User: The target is a RapZ C-terminal domain-containing protein from Gammaproteobacteria: MADLADLTIDTTQLTSQQLKSQFVDRVLDHGSRNINLLFRSFGFKYGVPVDADFVFDLRCLPNPHWDQTLRNLSGLDQPVQDYLHSQPMVNDMFDDITRMLARWVPRFEANSRVYMTVAIGCTGGQHRSVYMPQRLAEQLSHDYDNVLVRHRELNRR

The starting design is a 64-residue minibinder: SEEEERERIEKEMDATFDEIISLFKELDKHFEENGPDKEEEEAKALISALKEKRSKYMKLQALQ

Computed backbone of the complex, before any changes:
């Protein structure tokens, strides 16, 4: 019996494990993933986007703002990415969001959806909520042809 | 100035991203009401507009 867990558990090691994942392989091998994934980062203090299909609140994660060397950087800057990547809670949430999207996005696509919007927020919209969708988009671009990311609060600089 | 040019590009990226979302909402609603025939004329027009806006967004993003 094909094991969907094997199709989705592939992580960082050799891509052969990702190719062995029957869930991922079946979804990818039966054609390009045509659904458009649109990630938008935001800051809760500037309001939650009302048009998102999924909203993830990252405020419980370690906050780089309290480190003076990171405060004025963003989630696009390597020092912030290194800090967040070292945090088990951040990696746990990344894994959870990845698993949830891997499970449900194909079902929305099978139900004739042409796009999904995923809003990811933290307090100010500069660190955690920027890093997470960048990482998610990089991961999902292996499986989906059309992934876009827009950081709402970085454009307000 | 360089700062003014960067602000202009980022503002245009925001507007273009919002247009892409709006067009996807229109296409999604069209398919829900009329079925997912991508060759239907209104669907083709929306898909063509989406391709144009996505291309514009990618070009703007490359200027970053």
């Amino acid at each position: 019996m094909a094991d969907l867990a094997d199709l989705t558990i592939d992580t960082t090691q050799l891509t052969s494990q990702q190719l062995k994942s029957q869930f991922v392989d079946r979804v990818l091998d039966h054609g390009s993933r045509n659904i458009n994934l649109l990630f938008r980062s935001f800051g809760f203090k500037y309001g939650v986007p009302v048009d998102a299909d999924f909203v993830f609140d990252l405020r419980c994660l370690p906050n780089p703002h309290w480190d003076q060397t990171l405060r004025n950087l963003s989630g696009l800057d390597q020092p912030v990415q290194d800090y967040l990547h070292s945090q088990p809670m951040v990696n746990d949430m990344f894994d959870d969001i990845t698993r949830m999207l891997a499970r449900w996005v194909p079902r929305f696509e099978a139900n004739s959806r042409v796009y999904m919007t995923v809003a990811i927020g933290c307090t100010g919209g500069q660190h955690r909520s920027v890093y997470m969708p960048q990482r998610l988009a990089e991961q999902l671009s292996h499986d989906y042809d059309n992934v876009l990311v827009r950081h709402r609060e970085l454009n307000r600089r | 100035s360089e700062e003014e040019e960067r602000e202009r590009i980022e503002k245009e990226m925001d507007a273009t991203f919002d247009e892409i979302i709006s067009l996807f909402k229109e296409l999604d609603k069209h398919f829900e009401e009329n079925g997912p025939d991508k060759e239907e004329e209104e669907a083709k027009a929306l898909i063509s507009a989406l391709k144009e806006k996505r291309s514009k967004y990618m070009k703007l993003q490359a200027l970053q």

How does it sit on the target?

Expert: Two helices lie against the target's strands and nearby loops. On the first, Phe17 and Phe24 cover target Leu38, Leu27 and Phe31 meet target Val114, and charged residues form salt bridges. On the second, Arg54 and Tyr57 reach the target stretch from Asn146 to Arg150. All structures and binding effects here are computed, not measured.

User: Binder Phe17 rests on target Leu38, Arg40, Leu148 and Arg150. Does the replacement F17L tend to improve or spoil binding?

Expert: It is predicted to spoil it. No reliable pose emerges, perhaps because leucine cannot cover this broad patch as a ring does.

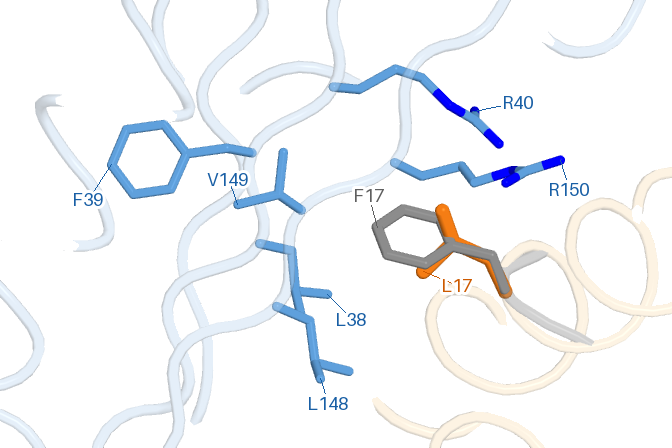
F17L overlaid on the earlier pose, with the old side chain gray, the new one orange, and target residues including Leu38, Arg40 and Arg150 blue. These views use one predicted model apiece and draw its polar contacts as dashes; the description keeps to bonds found in a majority of the models.

User: Binder Asp18 forms a salt bridge with target Arg40. Is binding better after D18Y, or not?

Expert: No, predicted binding is worse. The binder's placement becomes uncertain, plausibly because tyrosine offers the arginine no negative charge.

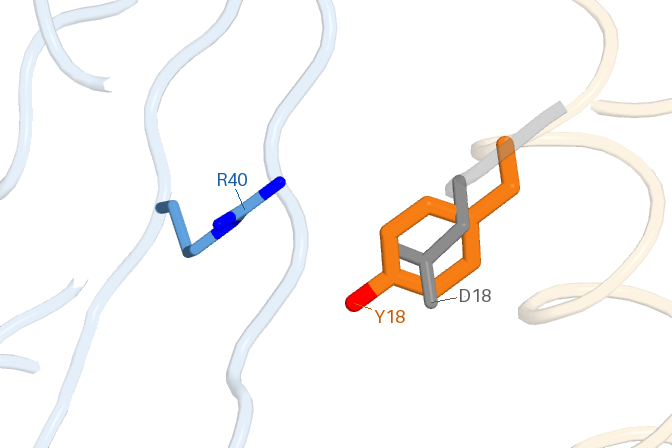
D18Y beside target Arg40.

User: Binder Phe24 touches target Asn36, Leu38 and Tyr115. What's the binding outcome of F24N?

Expert: A predicted improvement, making this the current lead. Asn24 keeps only target Tyr115, and the pose shifts: binder Ile20, Ile21 and Asp28 settle against target Tyr115, Asp51 and Arg113 respectively, while binder Phe17 leaves target Leu148. The smaller side chain may let the helix seat better.

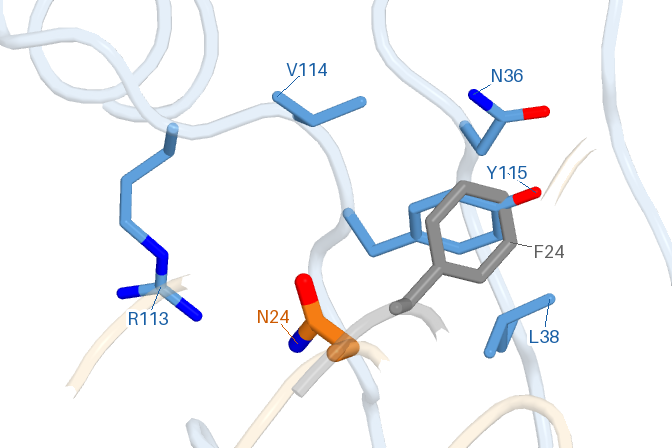
F24N among target Asn36, Leu38 and Tyr115.

User: In the current lead, Asp28 pairs with target Arg113, and Arg54 hydrogen-bonds to target Asn36 and Asn146. Would dropping D28Q+R54I mean missing a better binder?

Expert: No, drop it; predicted binding declines sharply. There is no dependable pose, and this trial cannot separate the two replacements.

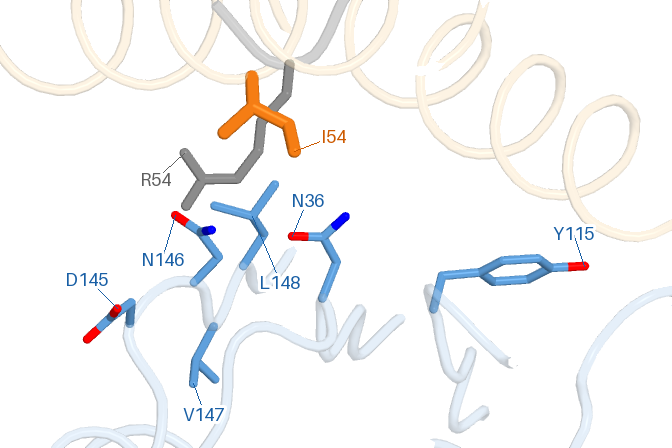
R54I near target Asn36, Asn146 and Leu148.

User: What does R54I alone, removing those same hydrogen bonds to the target asparagines, do to affinity?

Expert: It greatly reduces predicted affinity, again leaving the pose unresolved, so R54I could account for the previous loss by itself. Isoleucine is short and its side chain donates no hydrogen bonds, probably a poor match for this polar site.

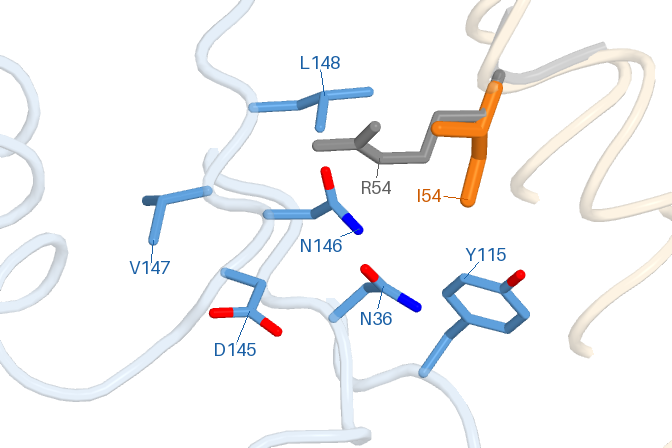
R54I with target Asn36, Asp145 and Asn146.

User: Binder Leu50, on the second helix, leans on target Tyr115. Could L50F boost binding?

Expert: No, it is expected to reduce it. Phe50 meets target Asn36 instead. Binder Lys25 and Asp28 gain contacts around target Tyr115, but binder Met13, Ile20 and Ile21 each lose a partner, suggesting that the ring disturbs the first helix's seating.

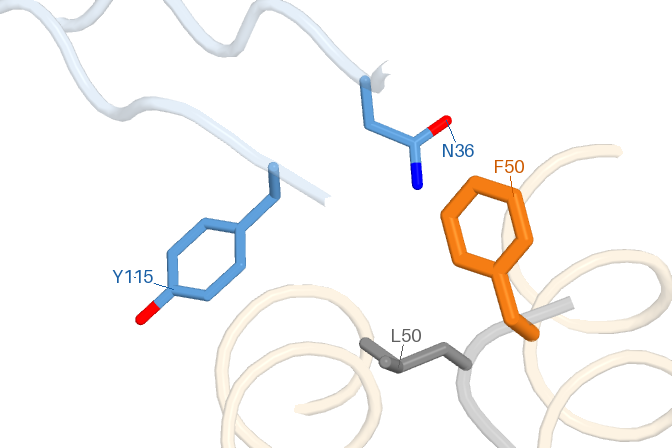
L50F beside target Asn36 and Tyr115.

User: L50W+R54L changes the binder residues touching target Tyr115, Asn36 and Asn146. Does it improve or spoil binding?

Expert: It badly spoils predicted binding, with no trustworthy pose. Extra bulk and lost hydrogen bonds could both contribute.

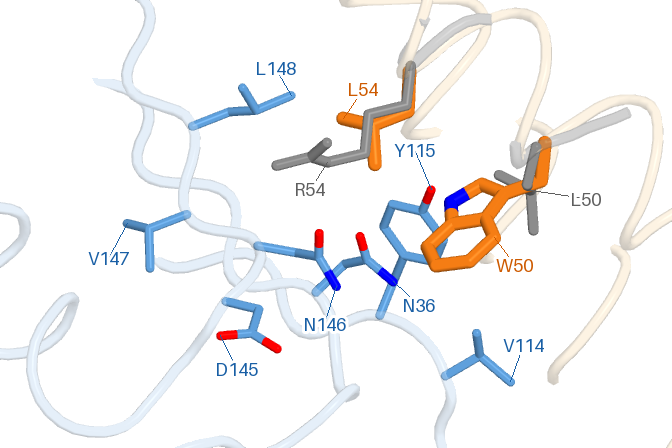
L50W+R54L overlaid on the earlier pose, near target Asn36, Tyr115 and Asn146.

User: Binder Glu10 holds target Arg150 through a salt bridge and a backbone hydrogen bond. Is binding better after E10Y?

Expert: No, it is modelled as worse. Tyr10 keeps the backbone bond and lies against target Arg150 and Asn155, but that apparently does not repay the lost charge pairing.

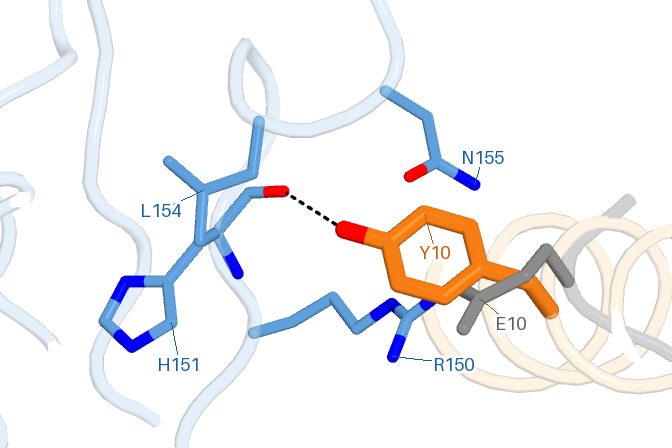
E10Y beside target Arg150 and Asn155.

User: Binder Ile21 contacts target Asp51, and binder Leu50 target Tyr115. What's the outcome of I21E+L50F?

Expert: A large predicted reduction, without a settled pose. It fares worse than L50F alone, possibly because Glu21 brings a negative charge next to target Asp51.

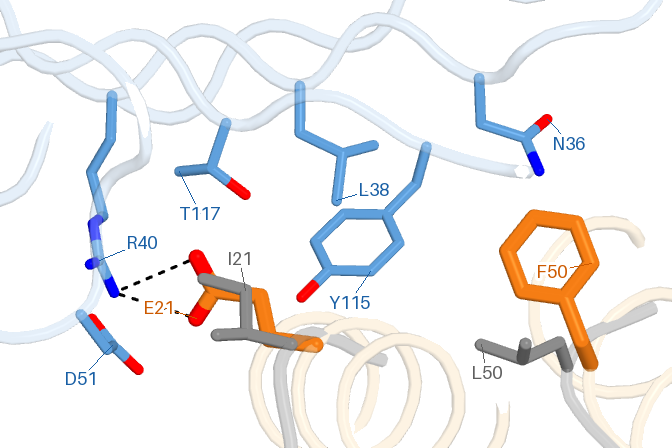
I21E+L50F with target Asn36, Asp51 and Tyr115.

User: In the current lead, Lys25 only grazes target Asp51. I'm tempted to drop K25F. Would I miss a better binder?

Expert: No, computed binding declines. Phe25 does rest against target Asp51, but an acidic residue probably prefers a positive neighbor to a nonpolar ring.

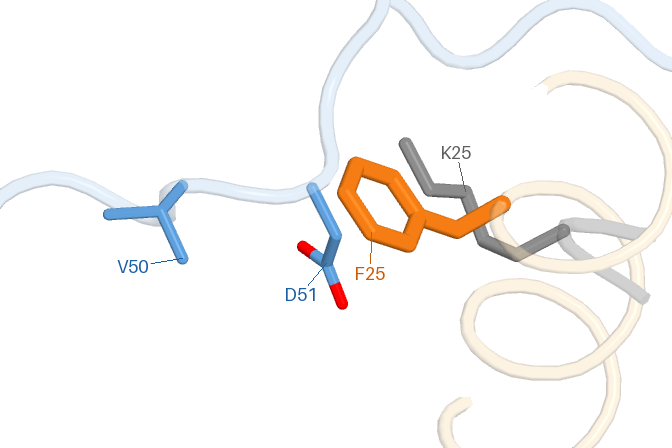
K25F beside target Val50 and Asp51.

User: Lys38, in the binder's loop, touches target Ser112, while binder Tyr57 covers target Leu148 and Arg150. What does K38R+Y57G do to affinity?

Expert: It lowers predicted affinity steeply, and no clear pose remains. Glycine removes a ring and can loosen a helix, making it the likelier cause, though neither replacement is isolated.

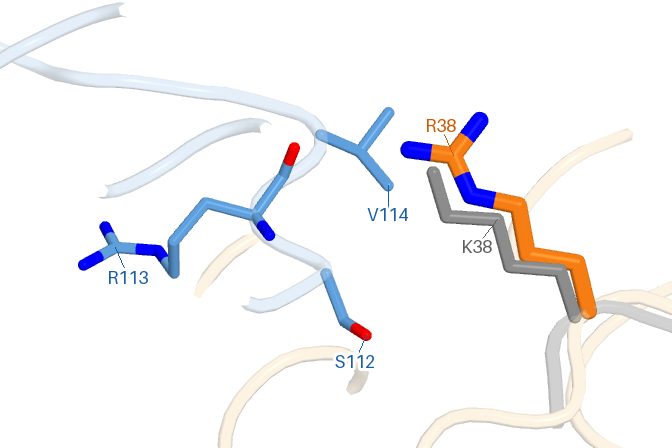
K38R overlaid on the earlier pose, near target Ser112, Arg113 and Val114.

User: Binder Ile20 sits against target Leu38 and Tyr115. Could I20A strengthen binding?

Expert: No, it is expected to weaken it greatly. The binder cannot be placed reliably, likely because alanine is too short to fill this hydrophobic space.

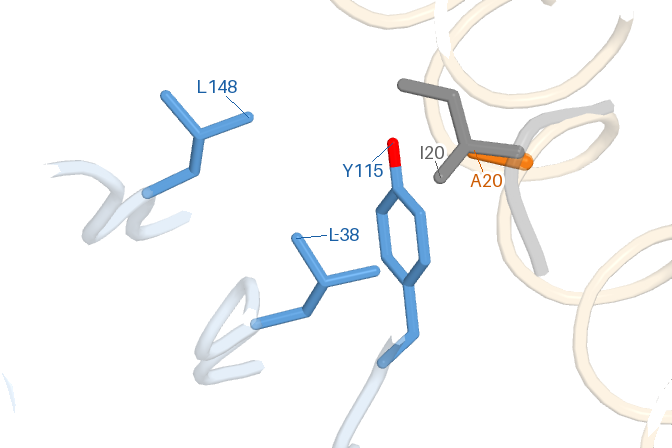
I20A among target Leu38, Tyr115 and Leu148.

User: Binder Asn24 touches target Tyr115. Does N24D tend to help or spoil binding?

Expert: It severely spoils predicted binding, leaving the pose in doubt. Aspartate is nearly the same shape, so the likely trouble is a partly buried charge or the loss of the amide's hydrogen-bond donor.

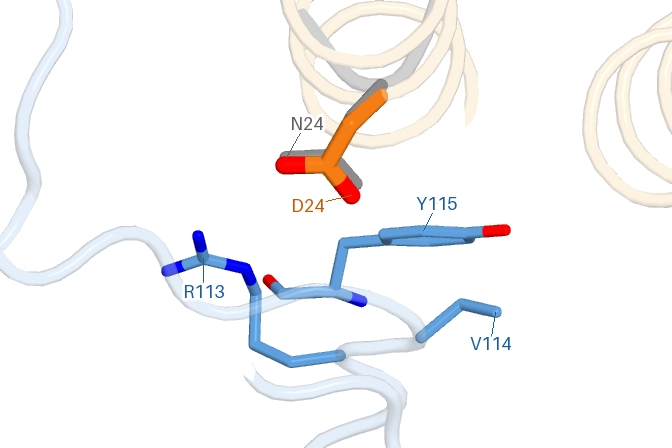
N24D overlaid on the earlier pose, near target Arg113, Val114 and Tyr115.

User: Binder Asn24 meets target Tyr115, and binder Arg54 bonds to target Asn36 and Asn146. Is binding better after N24I+R54K?

Expert: No, it is predicted to be far worse, with no convincing pose. Isoleucine removes an amide, and lysine keeps the charge without arginine's reach or spread of donors. Either could be responsible.

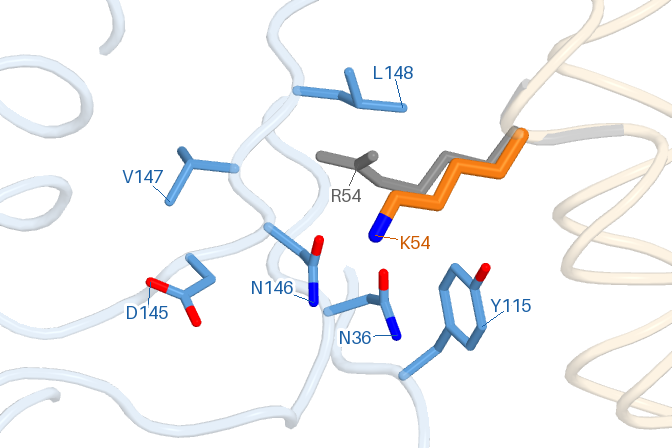
R54K overlaid on the earlier pose, near target Asn36 and Asn146.

User: In the current lead, Phe17 lies on target Leu38, Arg40 and Arg150. What's the binding outcome of F17Q?

Expert: A large computed reduction. The pose is undefined and, as with leucine, the result suggests that this patch needs a broad, flat, nonpolar surface.

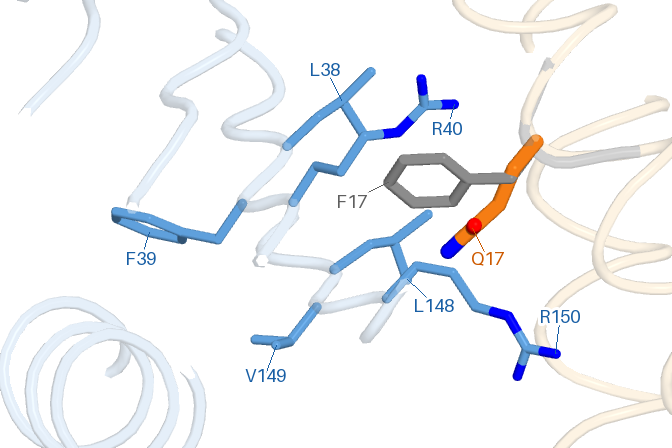
F17Q overlaid on the earlier pose, near target Leu38, Arg40 and Arg150.

User: Binder Phe31 now rests on target Ser112. Would skipping F31L mean missing a better binder?

Expert: No, it is predicted to bind about the same, so the current lead stays. Leu31 only brushes target Ser112, while binder Lys38 picks up target Val114. A ring seems dispensable here.

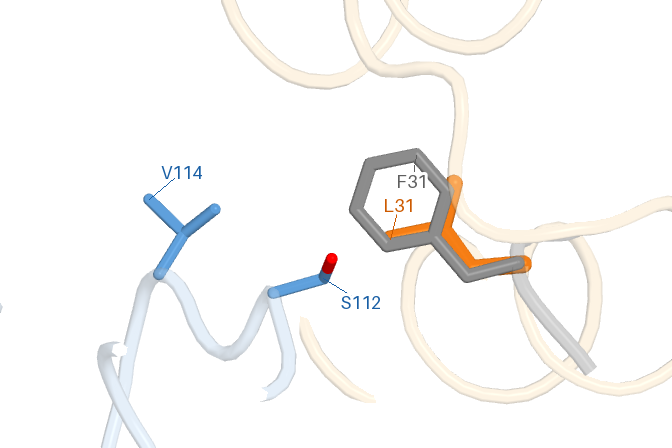
F31L beside target Ser112 and Val114.

User: Binder Phe17 covers target Leu38, Arg40 and Arg150, and binder Ile21 meets target Asp51. What does F17L+I21L do to affinity?

Expert: It cuts modelled affinity heavily and yields no credible pose. F17L already hurts the starting design, so the lost ring probably contributes; the share of I21L is unknown.

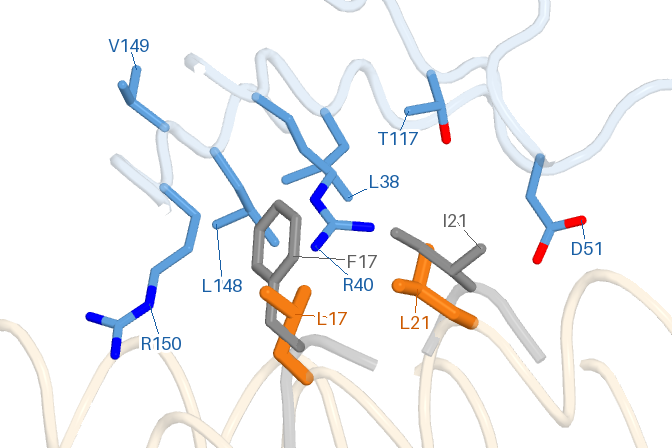
F17L+I21L with target Leu38, Arg40, Asp51 and Arg150.

User: Binder Leu27 contacts target Val114. Could F17Q+L27E, which also removes the ring over target Leu38, boost binding?

Expert: No, a steep fall is predicted, with placement uncertain. F17Q alone does that much, so any cost of putting a charge beside the target valine is hidden.

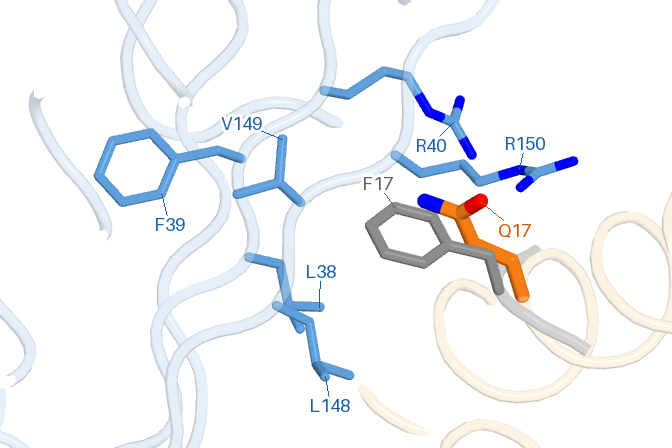
F17Q overlaid on the earlier pose, with target Leu38, Arg40 and Arg150.

User: Binder Lys11 has no lasting target contact, and binder Asp28 forms a salt bridge with target Arg113. Does K11R+D28Q improve or spoil binding?

Expert: It greatly improves predicted binding and becomes the current lead. Gln28 hydrogen-bonds to the backbone of target Ser112 and Val114 and nestles against target Arg113, Val114 and Tyr115. Binder Asn24 gains a hydrogen bond to target Asn36, and binder Ile20 trades target Tyr115 for Leu148. Binder Ile21 and Lys38 let go of target Asp51 and Ser112.

Glutamine is longer than aspartate and can both donate and accept hydrogen bonds, which may suit this loop's backbone. Arg11 still has no stable contact, so D28Q is the likelier contributor, though no trial isolates it.

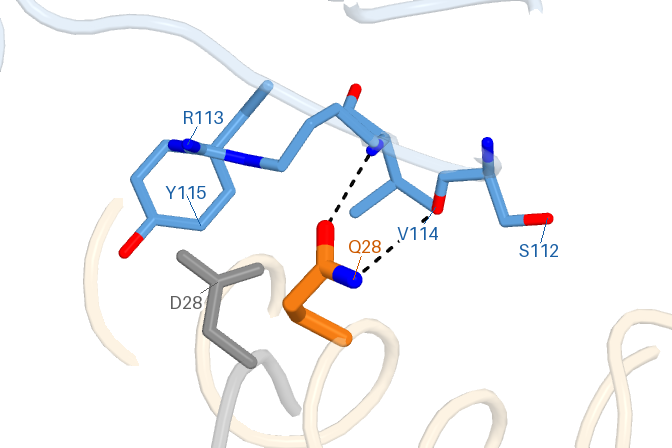
D28Q beside target Ser112, Arg113, Val114 and Tyr115.

User: Which design is best overall?

Expert: The one carrying K11R+F24N+D28Q, which has a confidently modelled interface and is predicted to bind far better than the start: SEEEERERIEREMDATFDEIISLNKELQKHFEENGPDKEEEEAKALISALKEKRSKYMKLQALQ

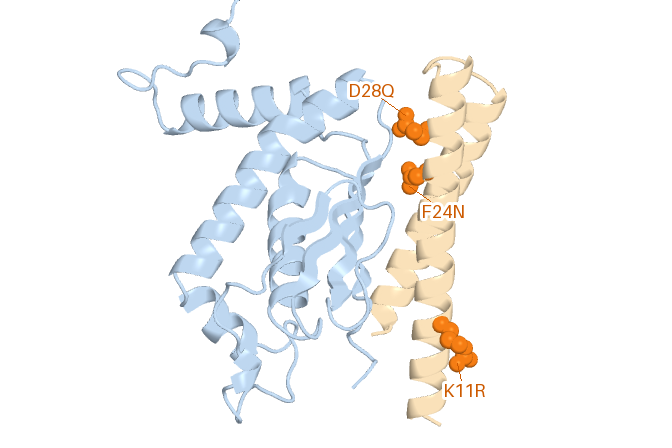
The final complex, with the target pale blue, the binder pale orange, and the side chains changed by K11R+F24N+D28Q as orange spheres.

User: What does this target want from a binder?

Expert: The predictions favor a nonpolar center on the target's strands: an aromatic ring at binder position 17, over target Leu38, Arg40 and Arg150, and a sizeable aliphatic side chain at 20, against target Leu38 and Leu148. Binder Met13, Tyr57 and Met58 extend that cover, and binder Leu27 meets target Val114, though none of these four is tested alone.

Beside the center, they favor hydrogen bonding: a small neutral amide at binder position 24 for target Asn36, probably glutamine at 28 for the target's loop backbone, and arginine at 54, which in the final model bonds to target Asn146 and the backbone of target Asp145. Charges are best kept complementary, with binder Glu10 and Asp14 facing target Arg150, binder Asp18 facing target Arg40, and binder Lys25 facing target Asp51. Binder position 31 accepts leucine or phenylalanine.

Within the binder, the predictions argue against losing the ring at 17, shrinking 20, placing an acid at 24 or probably 21, putting phenylalanine at 24 or 50, making 54 nonpolar, and exchanging the charges at 10, 18 or 25 for aromatic rings.